Single substitutions in an antibody Fv modelled against a Novosphingopyxis WYL domain-containing protein

The target was a WYL domain-containing protein from Novosphingopyxis, possibly a single domain of it: MEPNQIVLEAIARQKCITATYNKQNVKLAPHVLWTRHDDLFVDAVALERDGKPPREYKMGTYKIDGLKDLAVHEQSFLPATTYNPNDEKYAAGKLFALEPLKV

The starting design was an antibody Fv: VH: QVQLVQSGAEVKKPGSSVKVSCKASGGTFRRYTISWVRQAPGQGLEWMGGIIPILGFANYAQKFQGRVTITADESTSTAYMELSSLRSEDTAVYYCARALLGTVRTLWLNDVWGQGTLVTVSS VL: AIRMTQSPSSVSASVGDRVTITCRASQGIDNLVAWYQQKPGRAPKLLISTDDKRQSGVPSRFSGGGSGRGFTLTISSLQLEDFATYYCQQGLDVPFTFGQGTKVEIK

Structure prediction before any mutation:
């Protein structure tokens, strides 16, 4: 399965993904698939780096072709409280996004 | 403003193939999903498959798996559906339709449709 | 594949009547249902989308309803221009199947 399909599936199902990124094993909560020029990115909150929680949970930007051994993980997640799908950074290139929490 | 214009009607022999084009204008093709839906004379709508052009993959209804190929060309904003091993039951109007990729709630909602392409399969 | 079963197959009604078309999914679909109108010789037109959202330019006499597996399209006061065939579609899973259609005929 192509990396783009894996990311799309994970966002659609609201499931984490696992991969190796910059030589670290990561578990990510993917929120937005977007593009700039010809590159594809996923904005995600890292939940684990090398099996351990990060110091801080925050949205990061991951280049999809840098995500090695990418797979959908069956762990679900809730959207980050800071998640804004209408952020200006996405305006020209947003492709697919997690539904924000509806309260 | 967004329009989908399809190629013209075709008459085909059983066992041959048909390729229908669907050209988009007036919008941002890279943000679309393109679905193909057919309608046999006097019958209902049947979803055949769809593609997300910028992501480069397509899905097909199981009934058509192995006989249908859906492709897209971003440089011309055009999607294609090719149906092979044609039979008389494949006589139908073939529609393309777009949805905005967006989210799980929108990627399948066909809010713009092409005019349809009649394909007649007869000996 | 998720089956969408529409009823009735056809209905004859007079201008001003209330018409209700039902669509039942073979499983829960998280309210991912849409309704289309198709006039003879024309492409389908999206009327009602997910969560019963009426599309721009669609008269307020058209409304969607239901949840779980059972969904309705209601035309509160049938007009002459509403003579058409109506289809539901589910959006939960590929293939995004349609109901078999309901033909509304003006009596």
């Amino acid at each position: 399965m192509e990396p783009n399909q894996i990311v799309l599936e994970a966002i659609a199902r609201q499931k984490c993904i696992t991969a190796t990124y910059n030589k670290q094993n990561v578990k990510l909560a993917p929120h937005v698939l977007w593009t700039r020029h010809d590159d594809l990115f996923v904005d995600a909150v890292a939940l684990e780096r090398d099996g351990k929680p990060p110091r801080e949970y925050k949205m990061g930007t991951y280049k999809i072709d840098g995500l090695k051994d990418l797979a959908v993980h069956e762990q679900s997640f809730l959207p980050a409280t800071t998640y804004n799908p209408n952020d200006e950074k996405y305006a020209a290139g947003k492709l697919f996004a997690l539904e924000p929490l509806k309260v | 403003q967004v329009q989908l214009v399809q190629s013209g009607a075709e008459v085909k022999k059983p066992g041959s193939s048909v390729k229908v084009s669907c050209k988009a204008s007036g919008g941002t093709f890279r943000r679309y999903t393109i679905s193909w839906v057919r309608q046999a004379p006097g019958q209902g709508l049947e979803w055949m498959g769809g593609i997300i052009p910028i992501l480069g993959f397509a899905n097909y209804a199981q009934k058509f798996q192995g006989r249908v190929t859906i492709t897209a060309d971003e440089s011309t904003s055009t999607a294609y559906m090719e149906l092979s091993s044609l039979r008389s039951e494949d006589t139908a109007v073939y529609y393309c339709a777009r949805a905005l990729l967006g989210t799980v709630r929108t990627l399948w909602l066909n809010d713009v449709w092409g005019q349809g392409t009649l394909v007649t399969v007869s000996s | 594949a998720i089956r969408m079963t529409q009823s009735p197959s056809s209905v004859s009604a007079s201008v001003g009547d209330r018409v209700t078309i039902t669509c039942r999914a073979s499983q829960g679909i998280d309210n991912l249902v849409a309704w289309y109108q198709q006039k003879p010789g024309r492409a389908p037109k999206l009327l009602i989308s997910t969560d019963d959202k009426r599309q721009s330019g669609v008269p307020s006499r058209f409304s969607g309803g239901g949840s779980g597996r059972g969904f309705t399209l209601t035309i509160s006061s049938l007009q002459l221009e509403d003579f058409a065939t109506y289809y539901c579609q589910q959006g939960l899973d590929v293939p995004f199947t349609f109901g078999q259609g309901t033909k509304v005929e003006i009596k």

The prefixes H: and L: denote the heavy and light chains, each numbered sequentially, and unprefixed residues belong to the target. The site included helical residues Asn4, Gln5, Leu8 and Ala12, strand residues Leu33 and Leu40, and a stretch from Ala91 to Glu99 containing the Leu95–Ala97 strand. The starting design met it through the three heavy-chain CDR loops. All structures and outcomes came from a structure prediction model, and no binding was measured. Each round was compared with the working design, the best found up to then.

Round 1 tested H:V104P in CDR-H3, where the valine rested against Ala12. Predicted binding was greatly reduced, and the variant could not be placed reliably on the target. Proline restricts the backbone and lacks an amide hydrogen, so it may have distorted the loop as well as changing the fit against the helix.

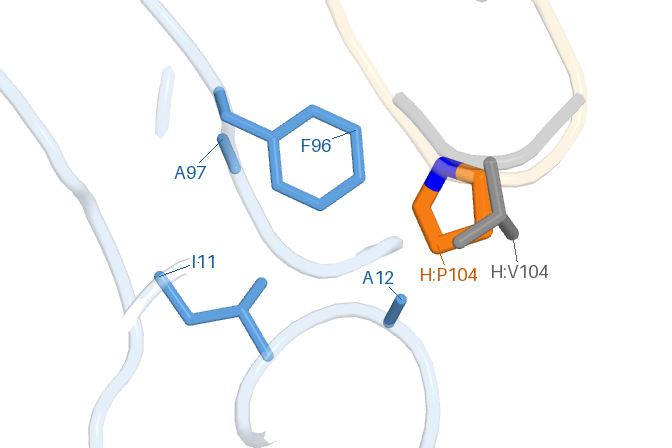
H:V104P near target Ile11, Ala12, Phe96 and Ala97, with the old side chain in gray, the new one in orange and target residues in blue. These views use one predicted model apiece and draw its polar contacts as dashes; the text counts only contacts that most of the models share.

Round 2 introduced H:N59Y at a CDR-H2 position with no persistent target contact. Predicted binding was essentially unchanged, and the substitution was not kept. The tyrosine made no lasting contact either, suggesting that this position lay outside the interface.

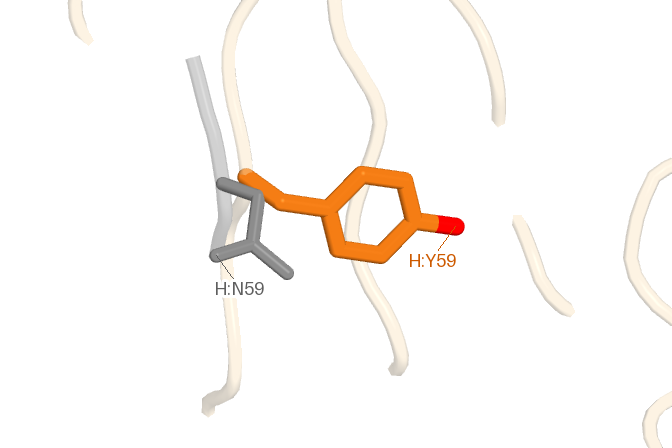
H:N59Y, with no target residue close enough to be drawn.

In round 3, H:G102R replaced a CDR-H3 glycine whose backbone was hydrogen bonded to the backbones of Leu95 and Ala97. Computed binding went down sharply, and no dependable binding mode emerged. Such pairing brings the main chains close together, probably leaving little room for a side chain.

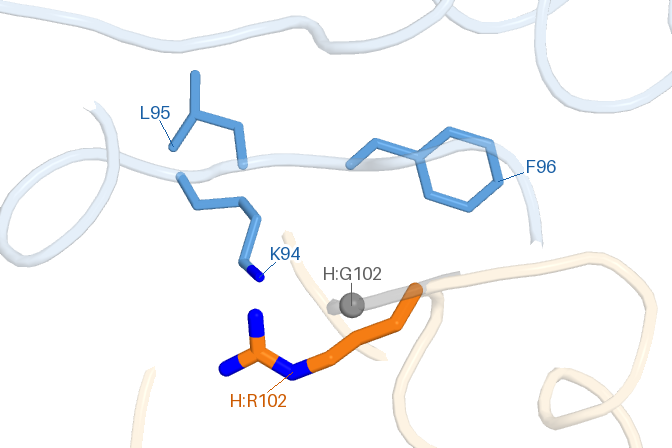
H:G102R beside target Lys94, Leu95 and Phe96.

Round 4 tried H:G102D at the same strand-pairing glycine. The result was a large predicted loss, with the complex again uncertain. Since a short acidic residue fared like a long basic one, the difficulty seemed to be the side chain's presence rather than the sign of its charge.

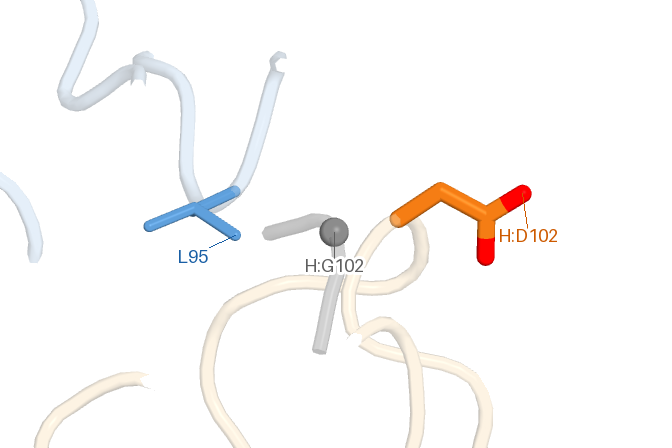
H:G102D laid onto the earlier design's pose, with target Leu95.

Round 5 moved to CDR-H1 with H:R31V. The arginine had formed a hydrogen bond to the backbone of Ala91. The variant was expected to be a much weaker binder, and its position on the target was poorly defined. Valine is short and has no side-chain donor, so it presumably could not maintain this polar anchor.

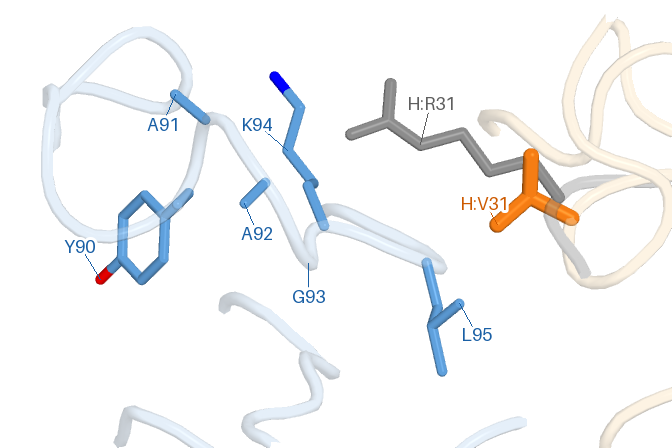
H:R31V laid onto the earlier design's pose, with target residues Tyr90 through Leu95.

Round 6 examined H:T103V in CDR-H3, where threonine both touched Glu99 and hydrogen bonded to it. The modelled interaction got far weaker, leaving no trustworthy arrangement of the complex. Valine has nearly the shape of threonine but carries a methyl in place of the hydroxyl, which pointed to that hydroxyl as the important feature.

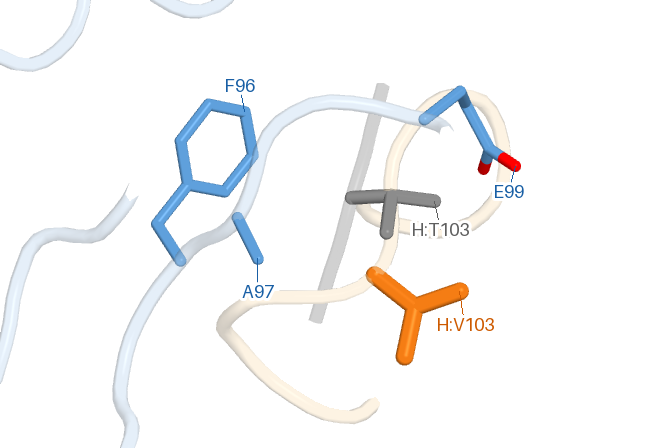
H:T103V laid onto the earlier design's pose, with target Phe96, Ala97 and Glu99.

Round 7 returned to the valine against Ala12 with H:V104M. Predicted binding fell steeply, and the model did not settle on a pose. Methionine is hydrophobic but longer and more flexible. Taken with the proline result, this suggested that the spot suited valine's compact, branched shape specifically.

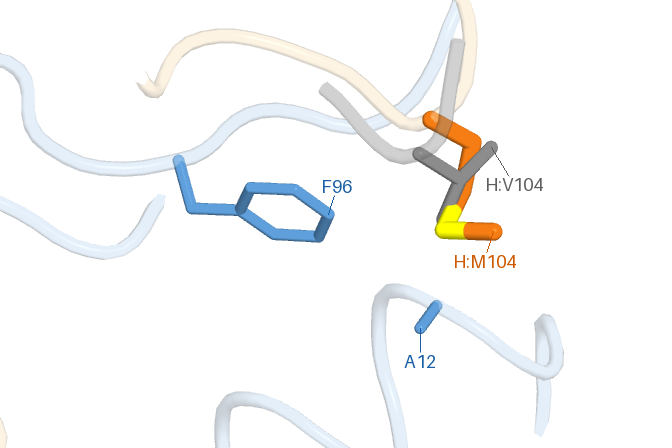
H:V104M next to target Ala12 and Phe96.

In round 8, H:T103Q exchanged the threonine bonded to Glu99 for glutamine. A large predicted loss followed, with no reliable placement. Glutamine can donate hydrogen bonds, but from farther out. With valine lacking the donor and glutamine likely misplacing it, the position appeared to need both polarity and short reach.

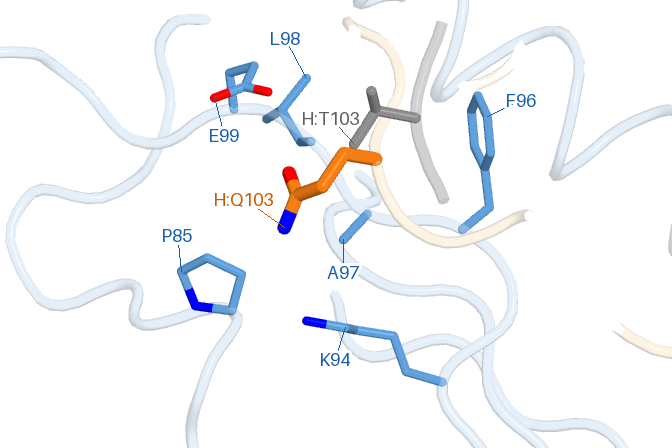
H:T103Q with target Pro85, Lys94 and Phe96 through Glu99.

Round 9 applied H:R105N to the CDR-H3 arginine lying against Glu99. Computed binding dropped heavily, and the docking became uncertain. Although the starting model showed no salt bridge here, a long positive side chain plausibly complemented the glutamate in a way that short, neutral asparagine could not.

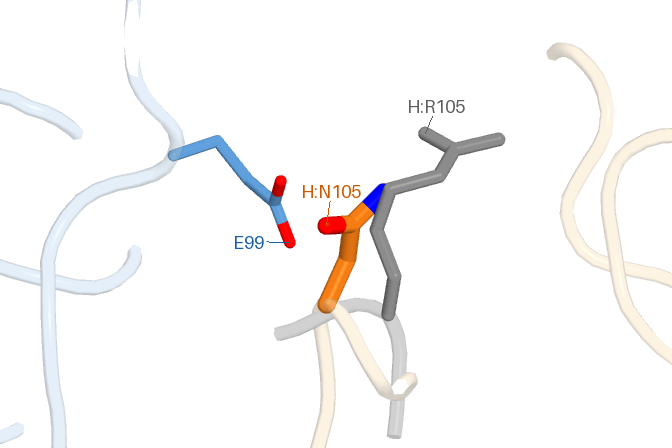
H:R105N laid onto the earlier design's pose, with target Glu99.

Round 10 tested H:F57Y in CDR-H2, where the phenyl ring lay on Gln5 and Leu8. Predicted binding stayed about the same, so phenylalanine was retained. Tyrosine still touched Gln5 but no longer Leu8. Its added hydroxyl was apparently tolerated without finding a useful partner.

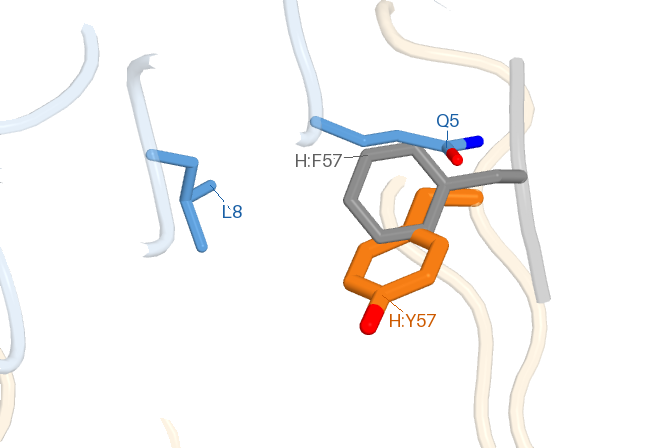
H:F57Y beside target Gln5 and Leu8.

Round 11 made H:G102F at the glycine paired with Leu95 and Ala97. This variant was expected to bind far more weakly and had no well-supported pose. Basic, acidic and aromatic replacements had now behaved alike, consistent with a need for glycine's small size or backbone freedom.

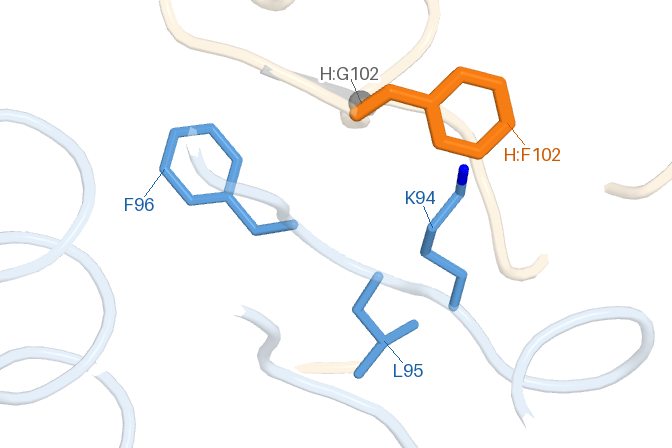
H:G102F near target Lys94, Leu95 and Phe96.

In round 12, H:I54S altered a CDR-H2 isoleucine that leaned on Leu95. The modelled interaction became much weaker, and the binding mode could not be resolved. Small, polar serine probably left the leucine without the hydrophobic cover that isoleucine had supplied.

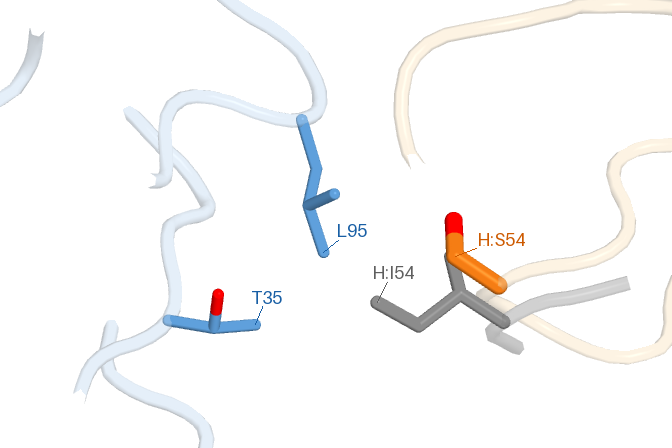
H:I54S with target Thr35 and Leu95.

Round 13 tried H:F57I at the phenylalanine contacting Gln5 and Leu8. Predicted binding was improved, and this variant became the working design. Isoleucine kept those contacts and also reached Asn4. Nearby H:Leu55 stopped packing against Asn4, although its backbone was hydrogen bonded to that residue in the new design. A branched aliphatic side chain may have fitted this end of the helix better than either aromatic ring.

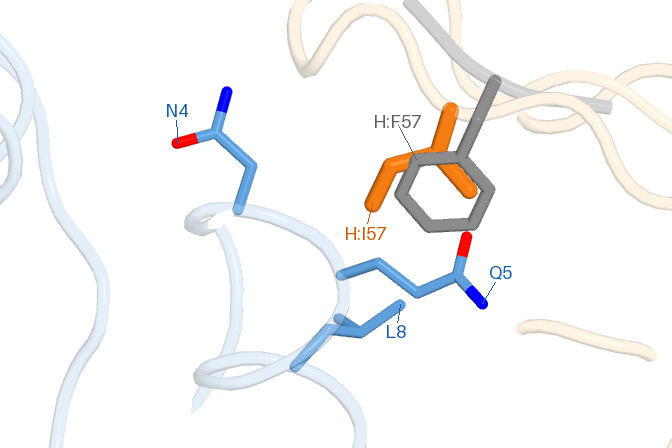
H:F57I against target Asn4, Gln5 and Leu8.

Round 14 introduced H:L55D in CDR-H2. Besides its backbone bond to Asn4, the leucine nestled against Leu33 and Leu40. Computed binding went down by a wide margin, and no credible complex was obtained. Burying a carboxylate against these leucines would likely be costly, as it would shed water without gaining a polar partner.

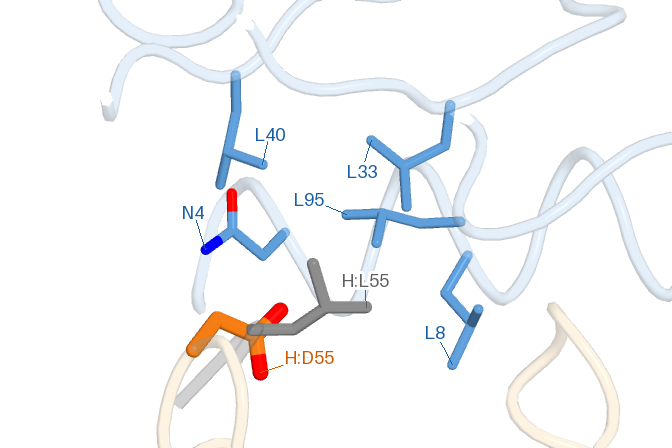
H:L55D laid onto the earlier design's pose, with target Asn4, Leu8, Leu33, Leu40 and Leu95.

Round 15 examined H:L107R in CDR-H3, where leucine sat against Phe96. The substitution gave a predicted gain and joined H:F57I in the working design. Arginine also lay against Phe96, so the contacts alone did not explain the gain. Its aliphatic stem could have preserved the packing, and its charged tip might have interacted favorably with the ring or with water.

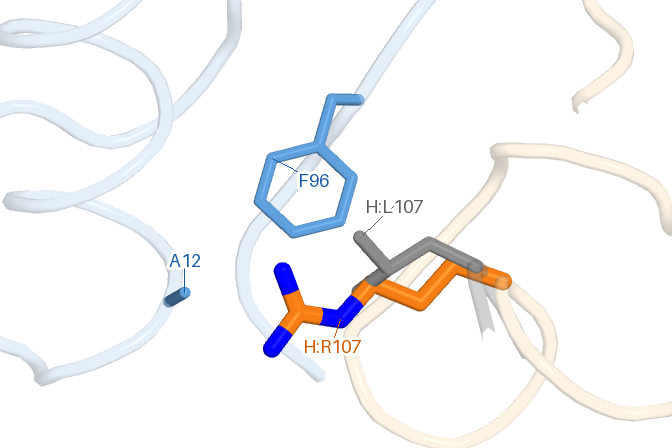
H:L107R with target Ala12 and Phe96.

In round 16, H:L101F replaced the CDR-H3 leucine touching Leu95 and Phe96. Predicted binding was strongly reduced. Phenylalanine retained both partners and added Leu8, but the bond between the H:Leu55 backbone and Asn4 disappeared. The bulkier ring may have nudged CDR-H2 out of position, a reminder that an added contact need not mean a better fit.

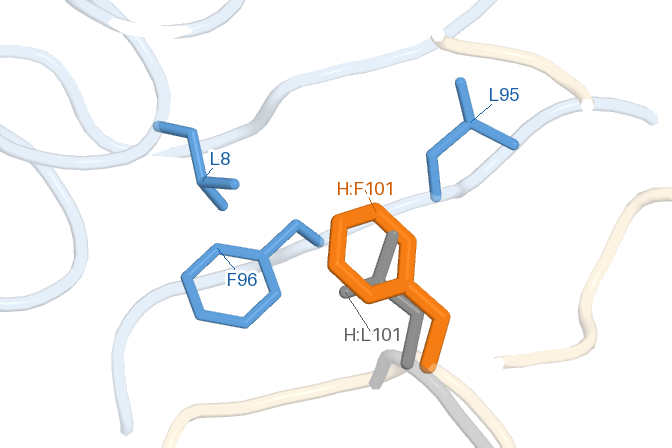
H:L101F among target Leu8, Leu95 and Phe96.

Round 17 applied H:R107G to the recently introduced arginine on Phe96. The modelled interaction got far weaker, and the Fv had no dependable position. Leucine and arginine could both cover the ring, whereas glycine probably left it bare and may also have loosened the loop.

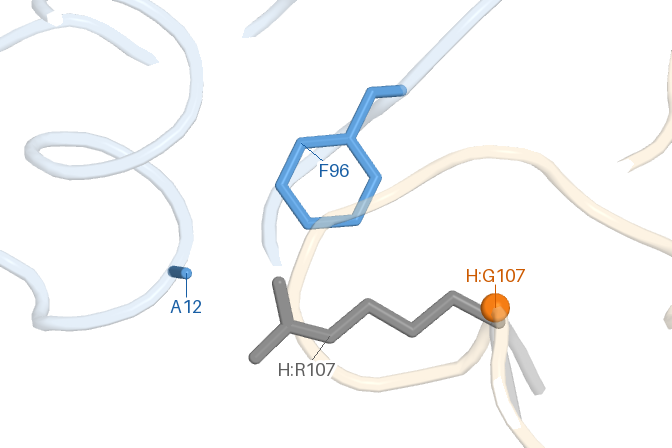
H:R107G laid onto the earlier design's pose, with target Ala12 and Phe96.

Round 18 tested H:R31F in CDR-H1. In the working design, this arginine was hydrogen bonded to the backbones of Ala91 and Ala92. The outcome was a large predicted loss. Phenylalanine lay against Gly93 and Leu95 instead, without those bonds. As with valine, a nonpolar side chain seemed unable to stand in for a long hydrogen-bond donor.

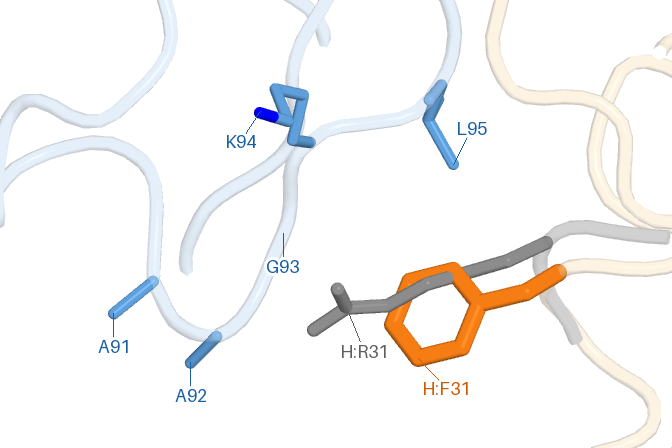
H:R31F with target residues Ala91 through Leu95.

The best design overall was H:F57I+H:L107R, with this sequence: VH: QVQLVQSGAEVKKPGSSVKVSCKASGGTFRRYTISWVRQAPGQGLEWMGGIIPILGIANYAQKFQGRVTITADESTSTAYMELSSLRSEDTAVYYCARALLGTVRTRWLNDVWGQGTLVTVSS VL: AIRMTQSPSSVSASVGDRVTITCRASQGIDNLVAWYQQKPGRAPKLLISTDDKRQSGVPSRFSGGGSGRGFTLTISSLQLEDFATYYCQQGLDVPFTFGQGTKVEIK

It was expected to be a much stronger binder than the starting design, and its interface was modelled with confidence. In that model H:Ile57 touched Asn4 and Gln5 but no longer Leu8, and all target contacts still came from the heavy chain.

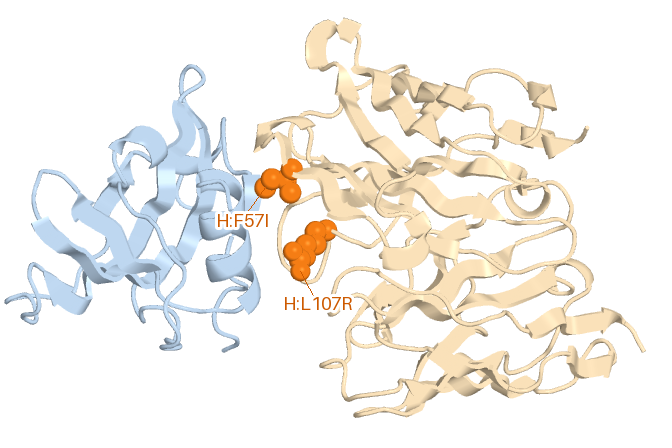
The whole final complex, with the target in pale blue, the binder in pale orange and the side chains that differ from the start as orange spheres.

For this target, the predictions favored a CDR-H3 that paired with the Leu95–Ala97 strand through H:Gly102, supported by closely fitted hydrophobic residues: H:Leu101 on Leu95 and Phe96, H:Val104 on Ala12, H:Ile54 on Leu95, and H:Leu55 on Leu33 and Leu40. The preferred polar anchors were the long donor H:Arg31 at the Ala91–Ala92 backbone, and the short hydroxyl of H:Thr103 and the long, positive H:Arg105 at Glu99. Branched isoleucine was favored over an aromatic ring at H:57, and arginine over leucine at H:107, where Phe96 appeared to need a substantial side chain against it. Tyrosine at H:59 made little difference.

The predictions argued against adding a side chain at H:102, enlarging H:101, placing proline or a longer residue at H:104, and putting small polar or acidic residues on the hydrophobic surface under H:54 and H:55. They also disfavored removing the donors at H:31 and H:103, lengthening the one at H:103, and stripping back the arginines at H:105 and H:107.